# Fitting a nanobody to an FeS cluster biogenesis protein

How does a binder grip a surface that is partly greasy and partly polar? This site, on an FeS cluster biogenesis domain-containing protein from Paenibacillus, sets a helical patch of tryptophan, valine and phenylalanine beside loops with exposed backbone groups. Covering nonpolar side chains is generally favorable, whereas covering polar groups costs energy unless their hydrogen bonds to water are replaced.

Target sequence: MFITFSASAARKLEPYLADGSAKLKLLHDTDRGCGMSGVPTLRLIGEPTGNDRQASGDPFTFYYEPWQEVFYEDNLRVDYNETEGSFSLRGDSQIYTSHLRFIDRVM

Starting nanobody: QLQLVESGGGLVQAGGSLRLSCTASGSAFWMGWFRQGPGKEREFVASIVVSSGITYYVDSVKGRFTISRDNAKNTLYLQMNSLKSEDTAVYYCAAATRPGGATLDHWGKGTRVTVSS

Modelled complex:
Amino acid sequence: MFITFSASAARKLEPYLADGSAKLKLLHDTDRGCGMSGVPTLRLIGEPTGNDRQASGDPFTFYYEPWQEVFYEDNLRVDYNETEGSFSLRGDSQIYTSHLRFIDRVM
Amino acid sequence: QLQLVESGGGLVQAGGSLRLSCTASGSAFWMGWFRQGPGKEREFVASIVVSSGITYYVDSVKGRFTISRDNAKNTLYLQMNSLKSEDTAVYYCAAATRPGGATLDHWGKGTRVTVSS
């Protein structure tokens, strides 16, 4: 898995990642309260666990859990719409969401 | 609507074994087991890609748990050996019916596993 971040997405995320103390994770978030769940989410983490695999991206590396690979294409793109204030996630052949959740609280 | 029904939970001593089953009412491309221990978030345990048979395990169960599937019966299994007290949880079956950014939106009601020391 590889993520290309757009210029606007990179500008939005850089302040969170600049000193290296927080890292990005792409996850299927199953903690959505009372509703059905398992949606794509970007989240900040402090320390990866043994269940986390590191992946390359441009300009940022990120983490994911290997069981999730089947839900994504190999090459992903994250964009940030500055007018709406929202991230999006797409692959080469499909748009996964135009409202990718971002959780800026470090786990 | 895809229905998932778990069974096989119970009380077992540490070092013992249990086999969980999950019967699906229809087709899935991916099936898996999650668990939720007391006061914890739901966590991934094991999964299988139905067509390829590729499996994944969380590190804490690797070598002790085996996921398998009977395609003729639409039934997912979790063989749990060398059980530990930390394996105590409600175990949930989950399924996805299509690949790509699809939500993980098919869940069973769970089956309780209690491992006593």

Residues are numbered sequentially along each chain, without an antibody numbering scheme. All structures and changes in binding here are computed, and none has been measured.

At the start, binder W30, F34, F44, Y56 and L104 gather around target W67, while binder F29 and A96 meet target V70 and F71, respectively. Every mutation is made in the binder, and each mutant is compared with the current lead, the best design up to that point.

## G100→A and D105→N

Assuming the binder acquires G100→A and D105→N, the complex is predicted to be about as stable as before. A100 forms a backbone hydrogen bond with target V70, which glycine only brushed, but N105 gives up the aspartate's contact with target M36. The effects may cancel, or both may be small. The starting design remains the current lead.

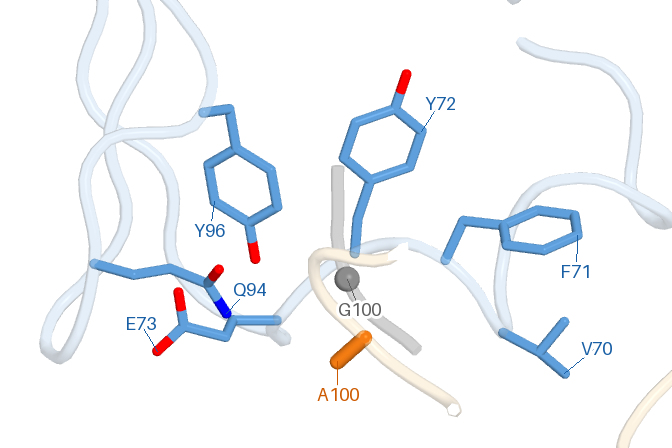
G100→A near target V70, F71, Q94 and Y96, with the old side chain gray, the new one orange and target residues blue. Each close-up shows one of several predicted models, with close polar atoms joined by dashes; a bond that most other predictions lack is treated as absent in the text.

## T103→A

The prediction for T103→A is that it makes the binder hold the target no differently. Threonine rests against target V39, while alanine only grazes target H28 and G38. The V39 contact therefore seems to contribute little, and the current lead stays.

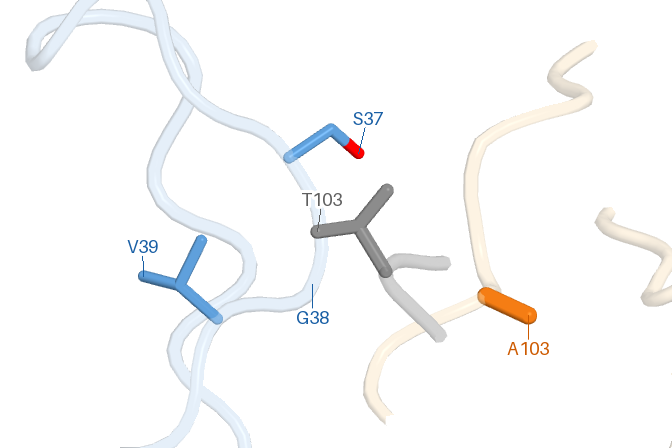
T103→A beside target S37, G38 and V39.

## L104→A and D105→K

L104→A with D105→K is flagged for a large predicted loss of affinity. In the current lead, L104 touches target W67 and shares a backbone hydrogen bond with target G38, while D105 meets target M36. The mutant cannot be placed reliably, so whether the smaller side chain or the reversed charge matters more is unclear. The pair is dropped.

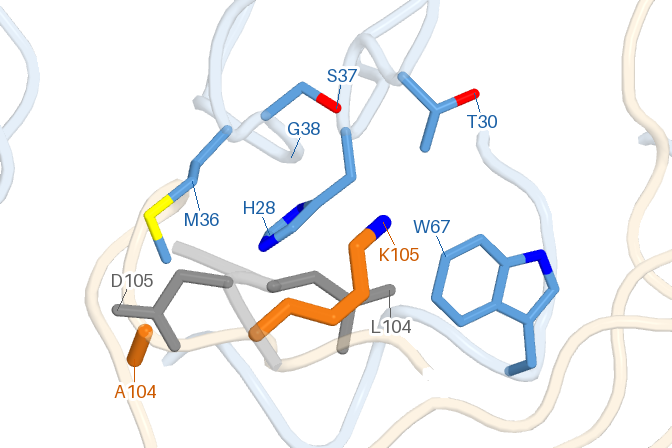
L104→A and D105→K laid onto the earlier pose, with target H28, M36, G38 and W67.

## A102→Q

With A102→Q, the binder is expected to bind about as tightly. Glutamine keeps the backbone hydrogen bond to target H28, lies against target Y96 and bonds to that residue's backbone. The added bond may only repay the cost of taking an amide out of water. The mutation is not kept.

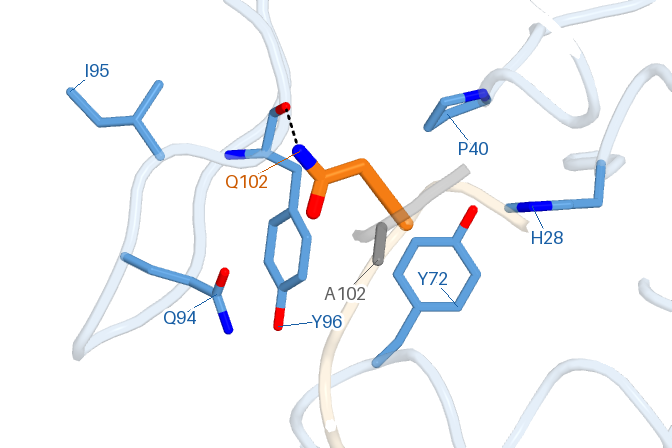
A102→Q among target H28, P40, Q94 and Y96.

## A96→L

My read on the prediction for A96→L is a probable loss in affinity. Alanine sits against target F71, whereas leucine meets target V70 instead, and binder W30 loses its own contact with F71. The extra bulk seems to disturb the fit around that ring, despite a new contact between binder T103 and target S37. Alanine stays.

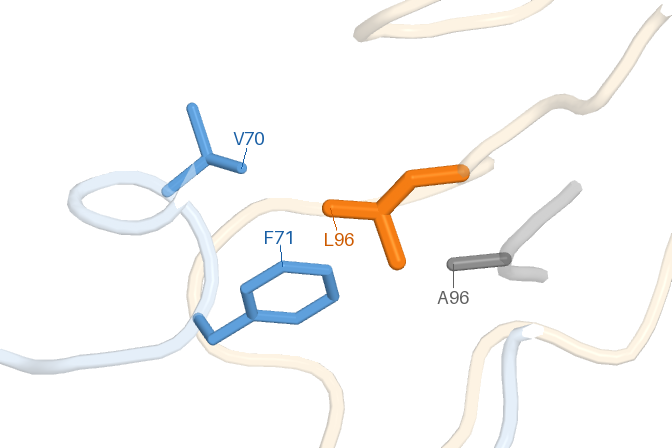
A96→L next to target V70 and F71.

## A28→S and D105→F

Together, A28→S and D105→F strengthen predicted binding. Where aspartate touched only target M36, phenylalanine reaches target H28, T30, W67 and F71, and its backbone bonds to that of M36. Binder G100 also gains a backbone hydrogen bond with target F71, though binder W30 lets go of target V70.

A large nonpolar ring plausibly suits this aromatic neighborhood better than a carboxylate, which is costly to bury. Binder position 28 makes no lasting contact before or after, so F105 is the likelier cause, although neither mutation is tested alone. This mutant becomes the current lead.

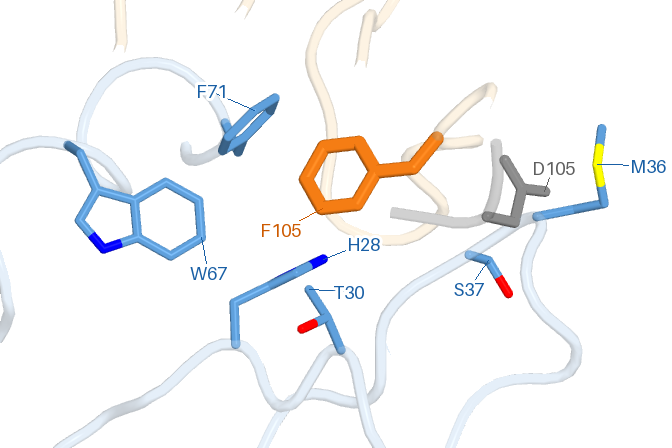
D105→F among target H28, T30, M36, W67 and F71.

## S52→D and T55→M

If the binder takes on S52→D and T55→M, the modelled complex is about as stable as before. Neither position engages the target consistently with either side chain, which probably explains why the new charge and nonpolar surface matter so little. Neither is carried forward.

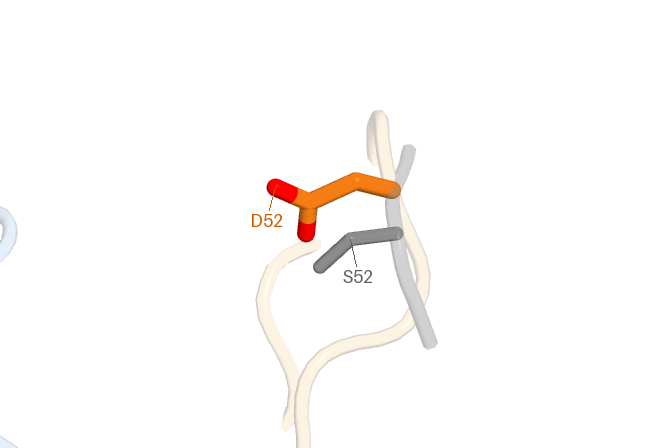
S52→D, with no target residue near enough to draw.

## W30→I and T103→H

For W30→I with T103→H, the computed verdict is that the binder holds the target far worse. In the current lead, binder W30 spans target W67 and F71, and T103 now touches F71 too. The mutant has no dependable bound arrangement. Isoleucine may cover the rings poorly, or histidine may crowd them, and both mutations are discarded.

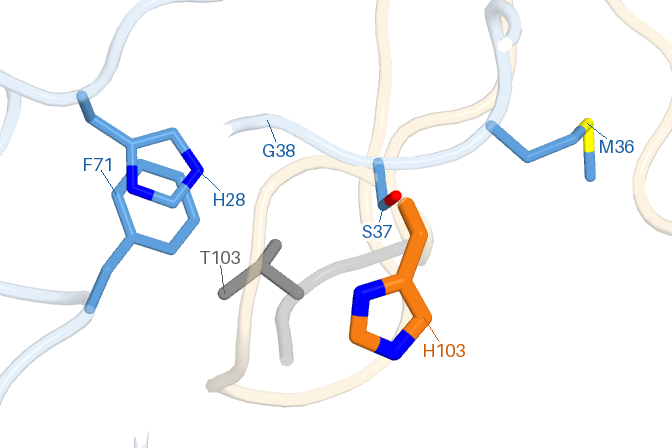
T103→H laid onto the earlier pose, near target H28, M36, S37 and F71.

## G100→A and A102→F

G100→A with A102→F is flagged as making little difference to predicted affinity. A100 loses glycine's backbone hydrogen bond with target F71, apparently at little cost. F102 only skims target Y96, as alanine does in the current lead, so the added ring seems to find little to cover. The current lead is unchanged.

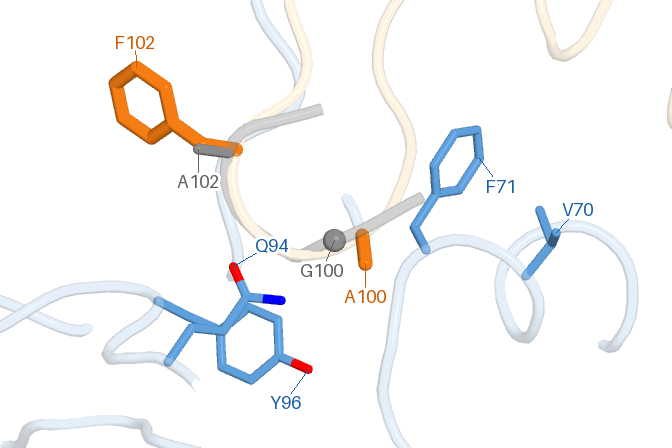
G100→A and A102→F with target V70, F71, Q94 and Y96.

## I54→K

With I54→K, binding is expected to be about as tight. Neither residue has a persistent partner on the target. Elsewhere, binder L104 loses contact with target M36 without an evident penalty. Isoleucine is retained.

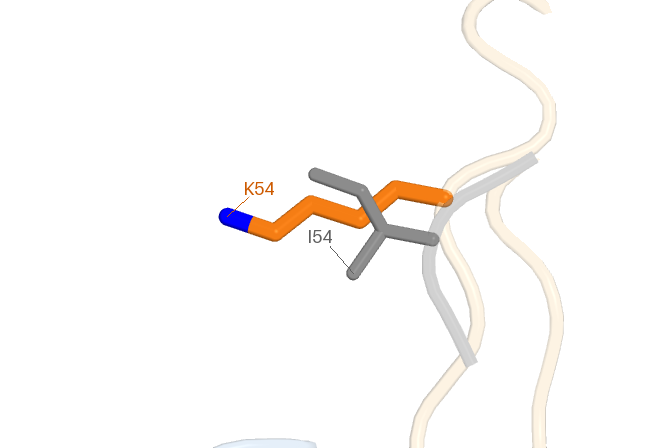
I54→K, with no target residue within drawing range.

## A96→W and F105→L

I read A96→W with F105→L as a large predicted loss in affinity. Both original residues touch target F71, and F105 also reaches target H28, T30 and W67. No trustworthy placement emerges for the mutant. Tryptophan may overfill a position where leucine was already unfavorable, while leucine at 105 may cover less than the ring did. The pair is rejected.

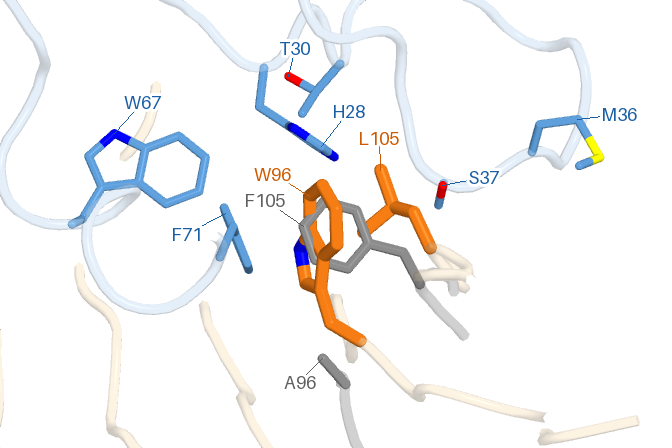
A96→W and F105→L with target H28, T30, W67 and F71.

## F29→N and V49→P

F29→N and V49→P together greatly weaken modelled binding. In the current lead, F29 lies against target V70 and F71, and V49 also meets V70. How the mutant would sit is uncertain. Asparagine puts a polar group by a greasy patch, and proline could distort the binder's backbone, so either might be responsible. Neither is kept.

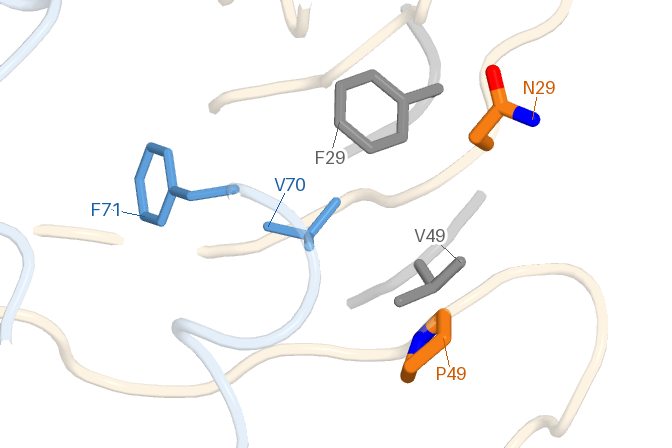
F29→N and V49→P near target V70 and F71.

## G100→R

Assuming the binder acquires G100→R, the complex is predicted to keep roughly the same stability. Arginine lies along target F71 and E73, though without a salt bridge to the glutamate. Glycine's backbone bond to F71 disappears, as does binder F29's contact with that ring. This looks like an even trade, and glycine stays.

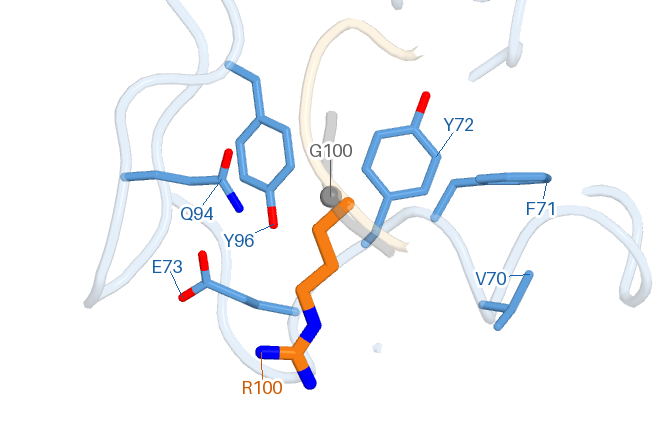
G100→R near target V70, F71, E73 and Q94.

## L104→Q

The prediction for L104→Q is that it makes the binder hold the target better. Position 104 exchanges a contact with target M36 for one with target S37. Elsewhere, binder R42 forms a salt bridge with target D31, binder R98 bonds to the backbone of target V70, and binder T103 reaches target H28. Binder A96 and G100 lose their links to target F71.

Glutamine may suit the polar loop edge and let neighboring residues settle differently, so the benefit could be largely indirect. This mutant becomes the current lead.

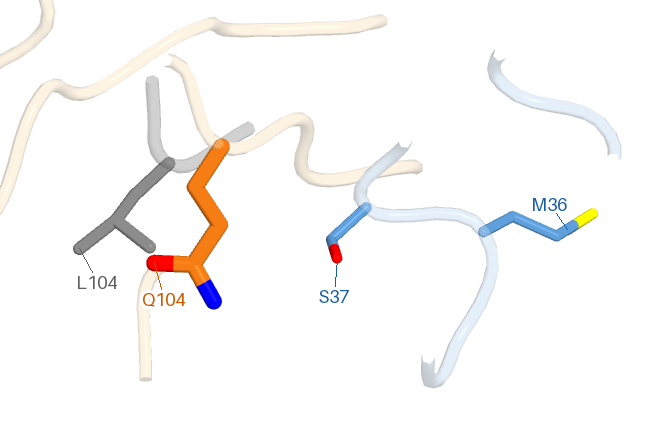
L104→Q beside target M36 and S37.

## F29→I and T103→A

F29→I with T103→A is flagged for a predicted affinity gain. I29 keeps contact with target F71 but releases target V70. A103 also stays against F71, and a backbone hydrogen bond to target H28 replaces threonine's packing there. Binder A96 regains F71 and binder A102 meets target P40, while binder Q104 eases away from target S37.

Smaller side chains may let the binder's loops seat more closely. T103→A alone was neutral in the starting design, so the gain could reflect I29, the combination or the changed surroundings. Both mutations enter the current lead.

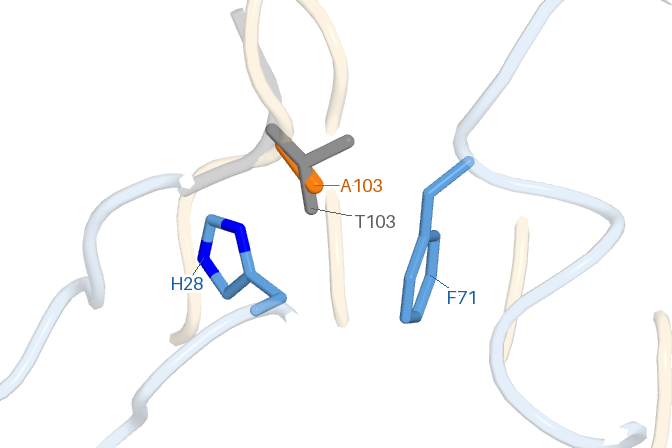
T103→A with target H28 and F71.

## I29→V and R98→T

With I29→V and R98→T, the binder is expected to bind about as tightly. Valine loses the contact with target F71, and threonine loses arginine's hydrogen bonds to the backbone of target V70 and F71. Binder R42 gains a bond to the backbone of target T30, but the contacts do not fully explain the tolerance. The current lead stands.

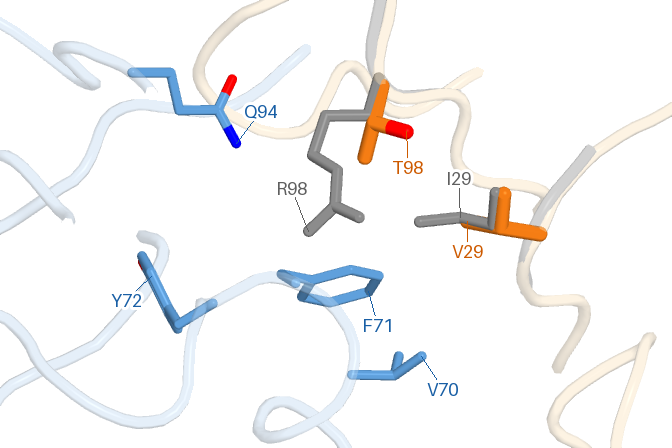
I29→V and R98→T near target V70, F71, Y72 and Q94.

## F105→I

My read on the modelled F105→I mutant is a probable loss in affinity. Isoleucine preserves contacts with target H28, S37 and F71, along with the backbone hydrogen bond that now runs to S37. It falls short of target T30 and W67, and binder R42 loses target M36. Being nonpolar seems insufficient here without the ring's reach, so phenylalanine stays.

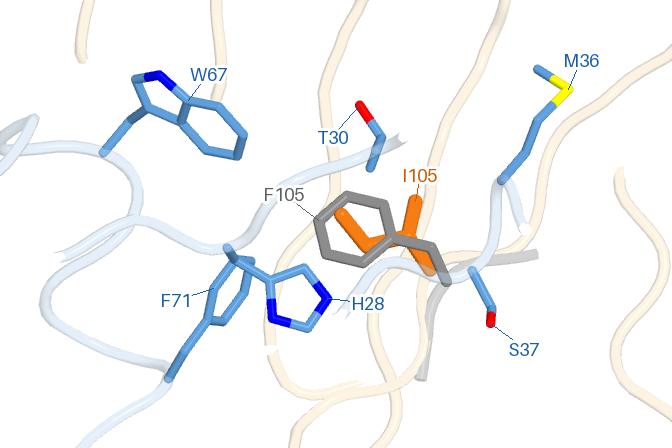
F105→I among target H28, T30, S37, W67 and F71.

## P99→V and F105→D

P99→V and F105→D together sharply weaken predicted binding. Position 99 has no regular contact in either form. Aspartate hydrogen-bonds to target H28 and the backbone of target G38, but abandons target T30, W67 and F71. Binder A102 also loses target P40, and binder A103 its bond to H28. The polar bonds seem a poor substitute for the ring, although removing proline could also loosen the loop. The pair is dropped.

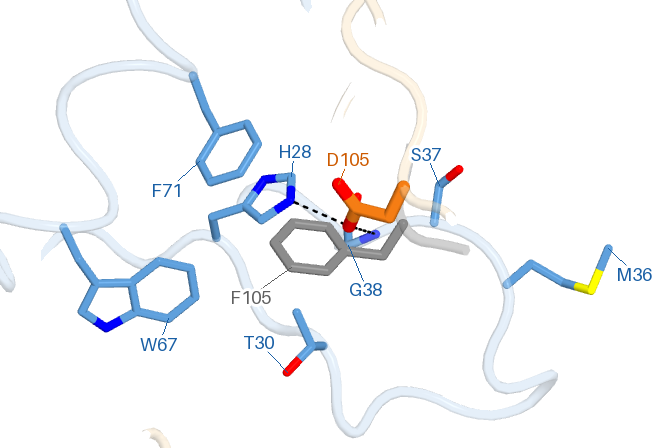
F105→D among target H28, T30, G38, W67 and F71.

## Q104→Y

Should the binder acquire Q104→Y, the complex is predicted to be far less stable. Glutamine only brushes target S37, yet with tyrosine, which finds no lasting partner, the binder shifts on the target. Binder V49 loses target V70, and binder R98 loses its bonds to the target backbone. New contacts from binder I29, G100 and A102 apparently do not compensate. Position 104 may influence how the whole loop sits, and glutamine is retained.

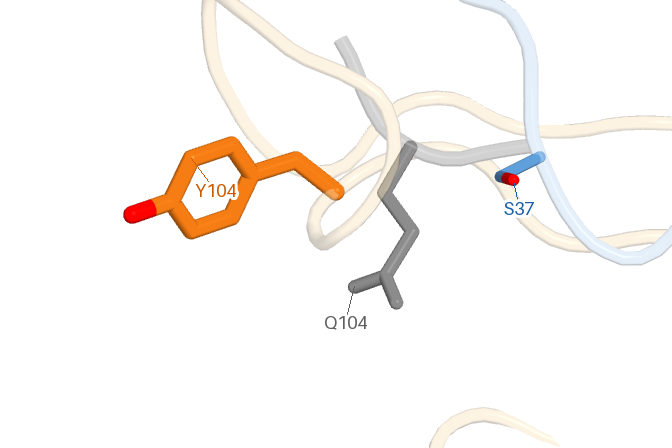
Q104→Y beside target S37.

## The final design

The best design carries A28→S, F29→I, T103→A, L104→Q and D105→F. It is predicted to bind far better than the starting nanobody, and its interface is modelled with confidence.

Final sequence: QLQLVESGGGLVQAGGSLRLSCTASGSSIWMGWFRQGPGKEREFVASIVVSSGITYYVDSVKGRFTISRDNAKNTLYLQMNSLKSEDTAVYYCAAATRPGGAAQFHWGKGTRVTVSS

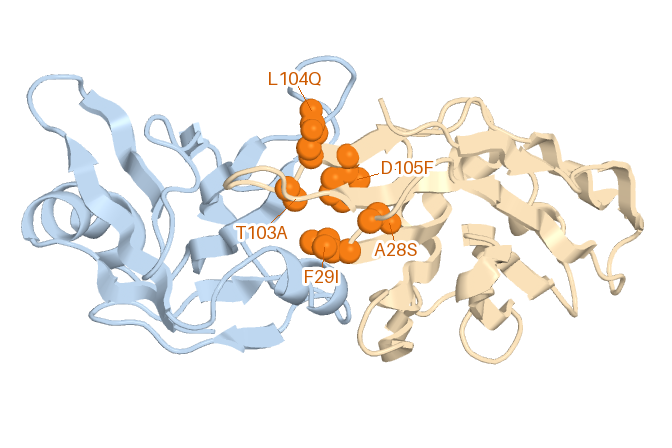
The whole final complex, with the target pale blue, the binder pale orange and side chains that differ from the start as orange spheres.

## What this target wants from a binder

The predictions favor nonpolar cover over target W67, V70 and F71. Binder W30 touches all three, supported by the aromatics F34, F44 and Y56 around W67, by V49 at V70, and by I29 and A96 at F71. Phenylalanine is the favored residue among those tried at binder position 105, where it links this helical patch to target H28, T30 and S37. Binder W107 extends the cover to target M36.

Around that core, the predictions favor a small residue at binder position 96, accommodate alanine at 103, and prefer glutamine to leucine or tyrosine at 104. The hydrogen bonds all involve backbone atoms on at least one side, which suggests that loop placement matters. The changes tried at binder positions 52, 54, 55, 100 and 102 offer no clear predicted gain, even when they add contacts.

On the binder, they argue against adding bulk at 96, removing the ring at 105 or placing tyrosine at 104. Replacing W30, making position 29 polar and putting proline at 49 also look risky, though each is seen only alongside another mutation.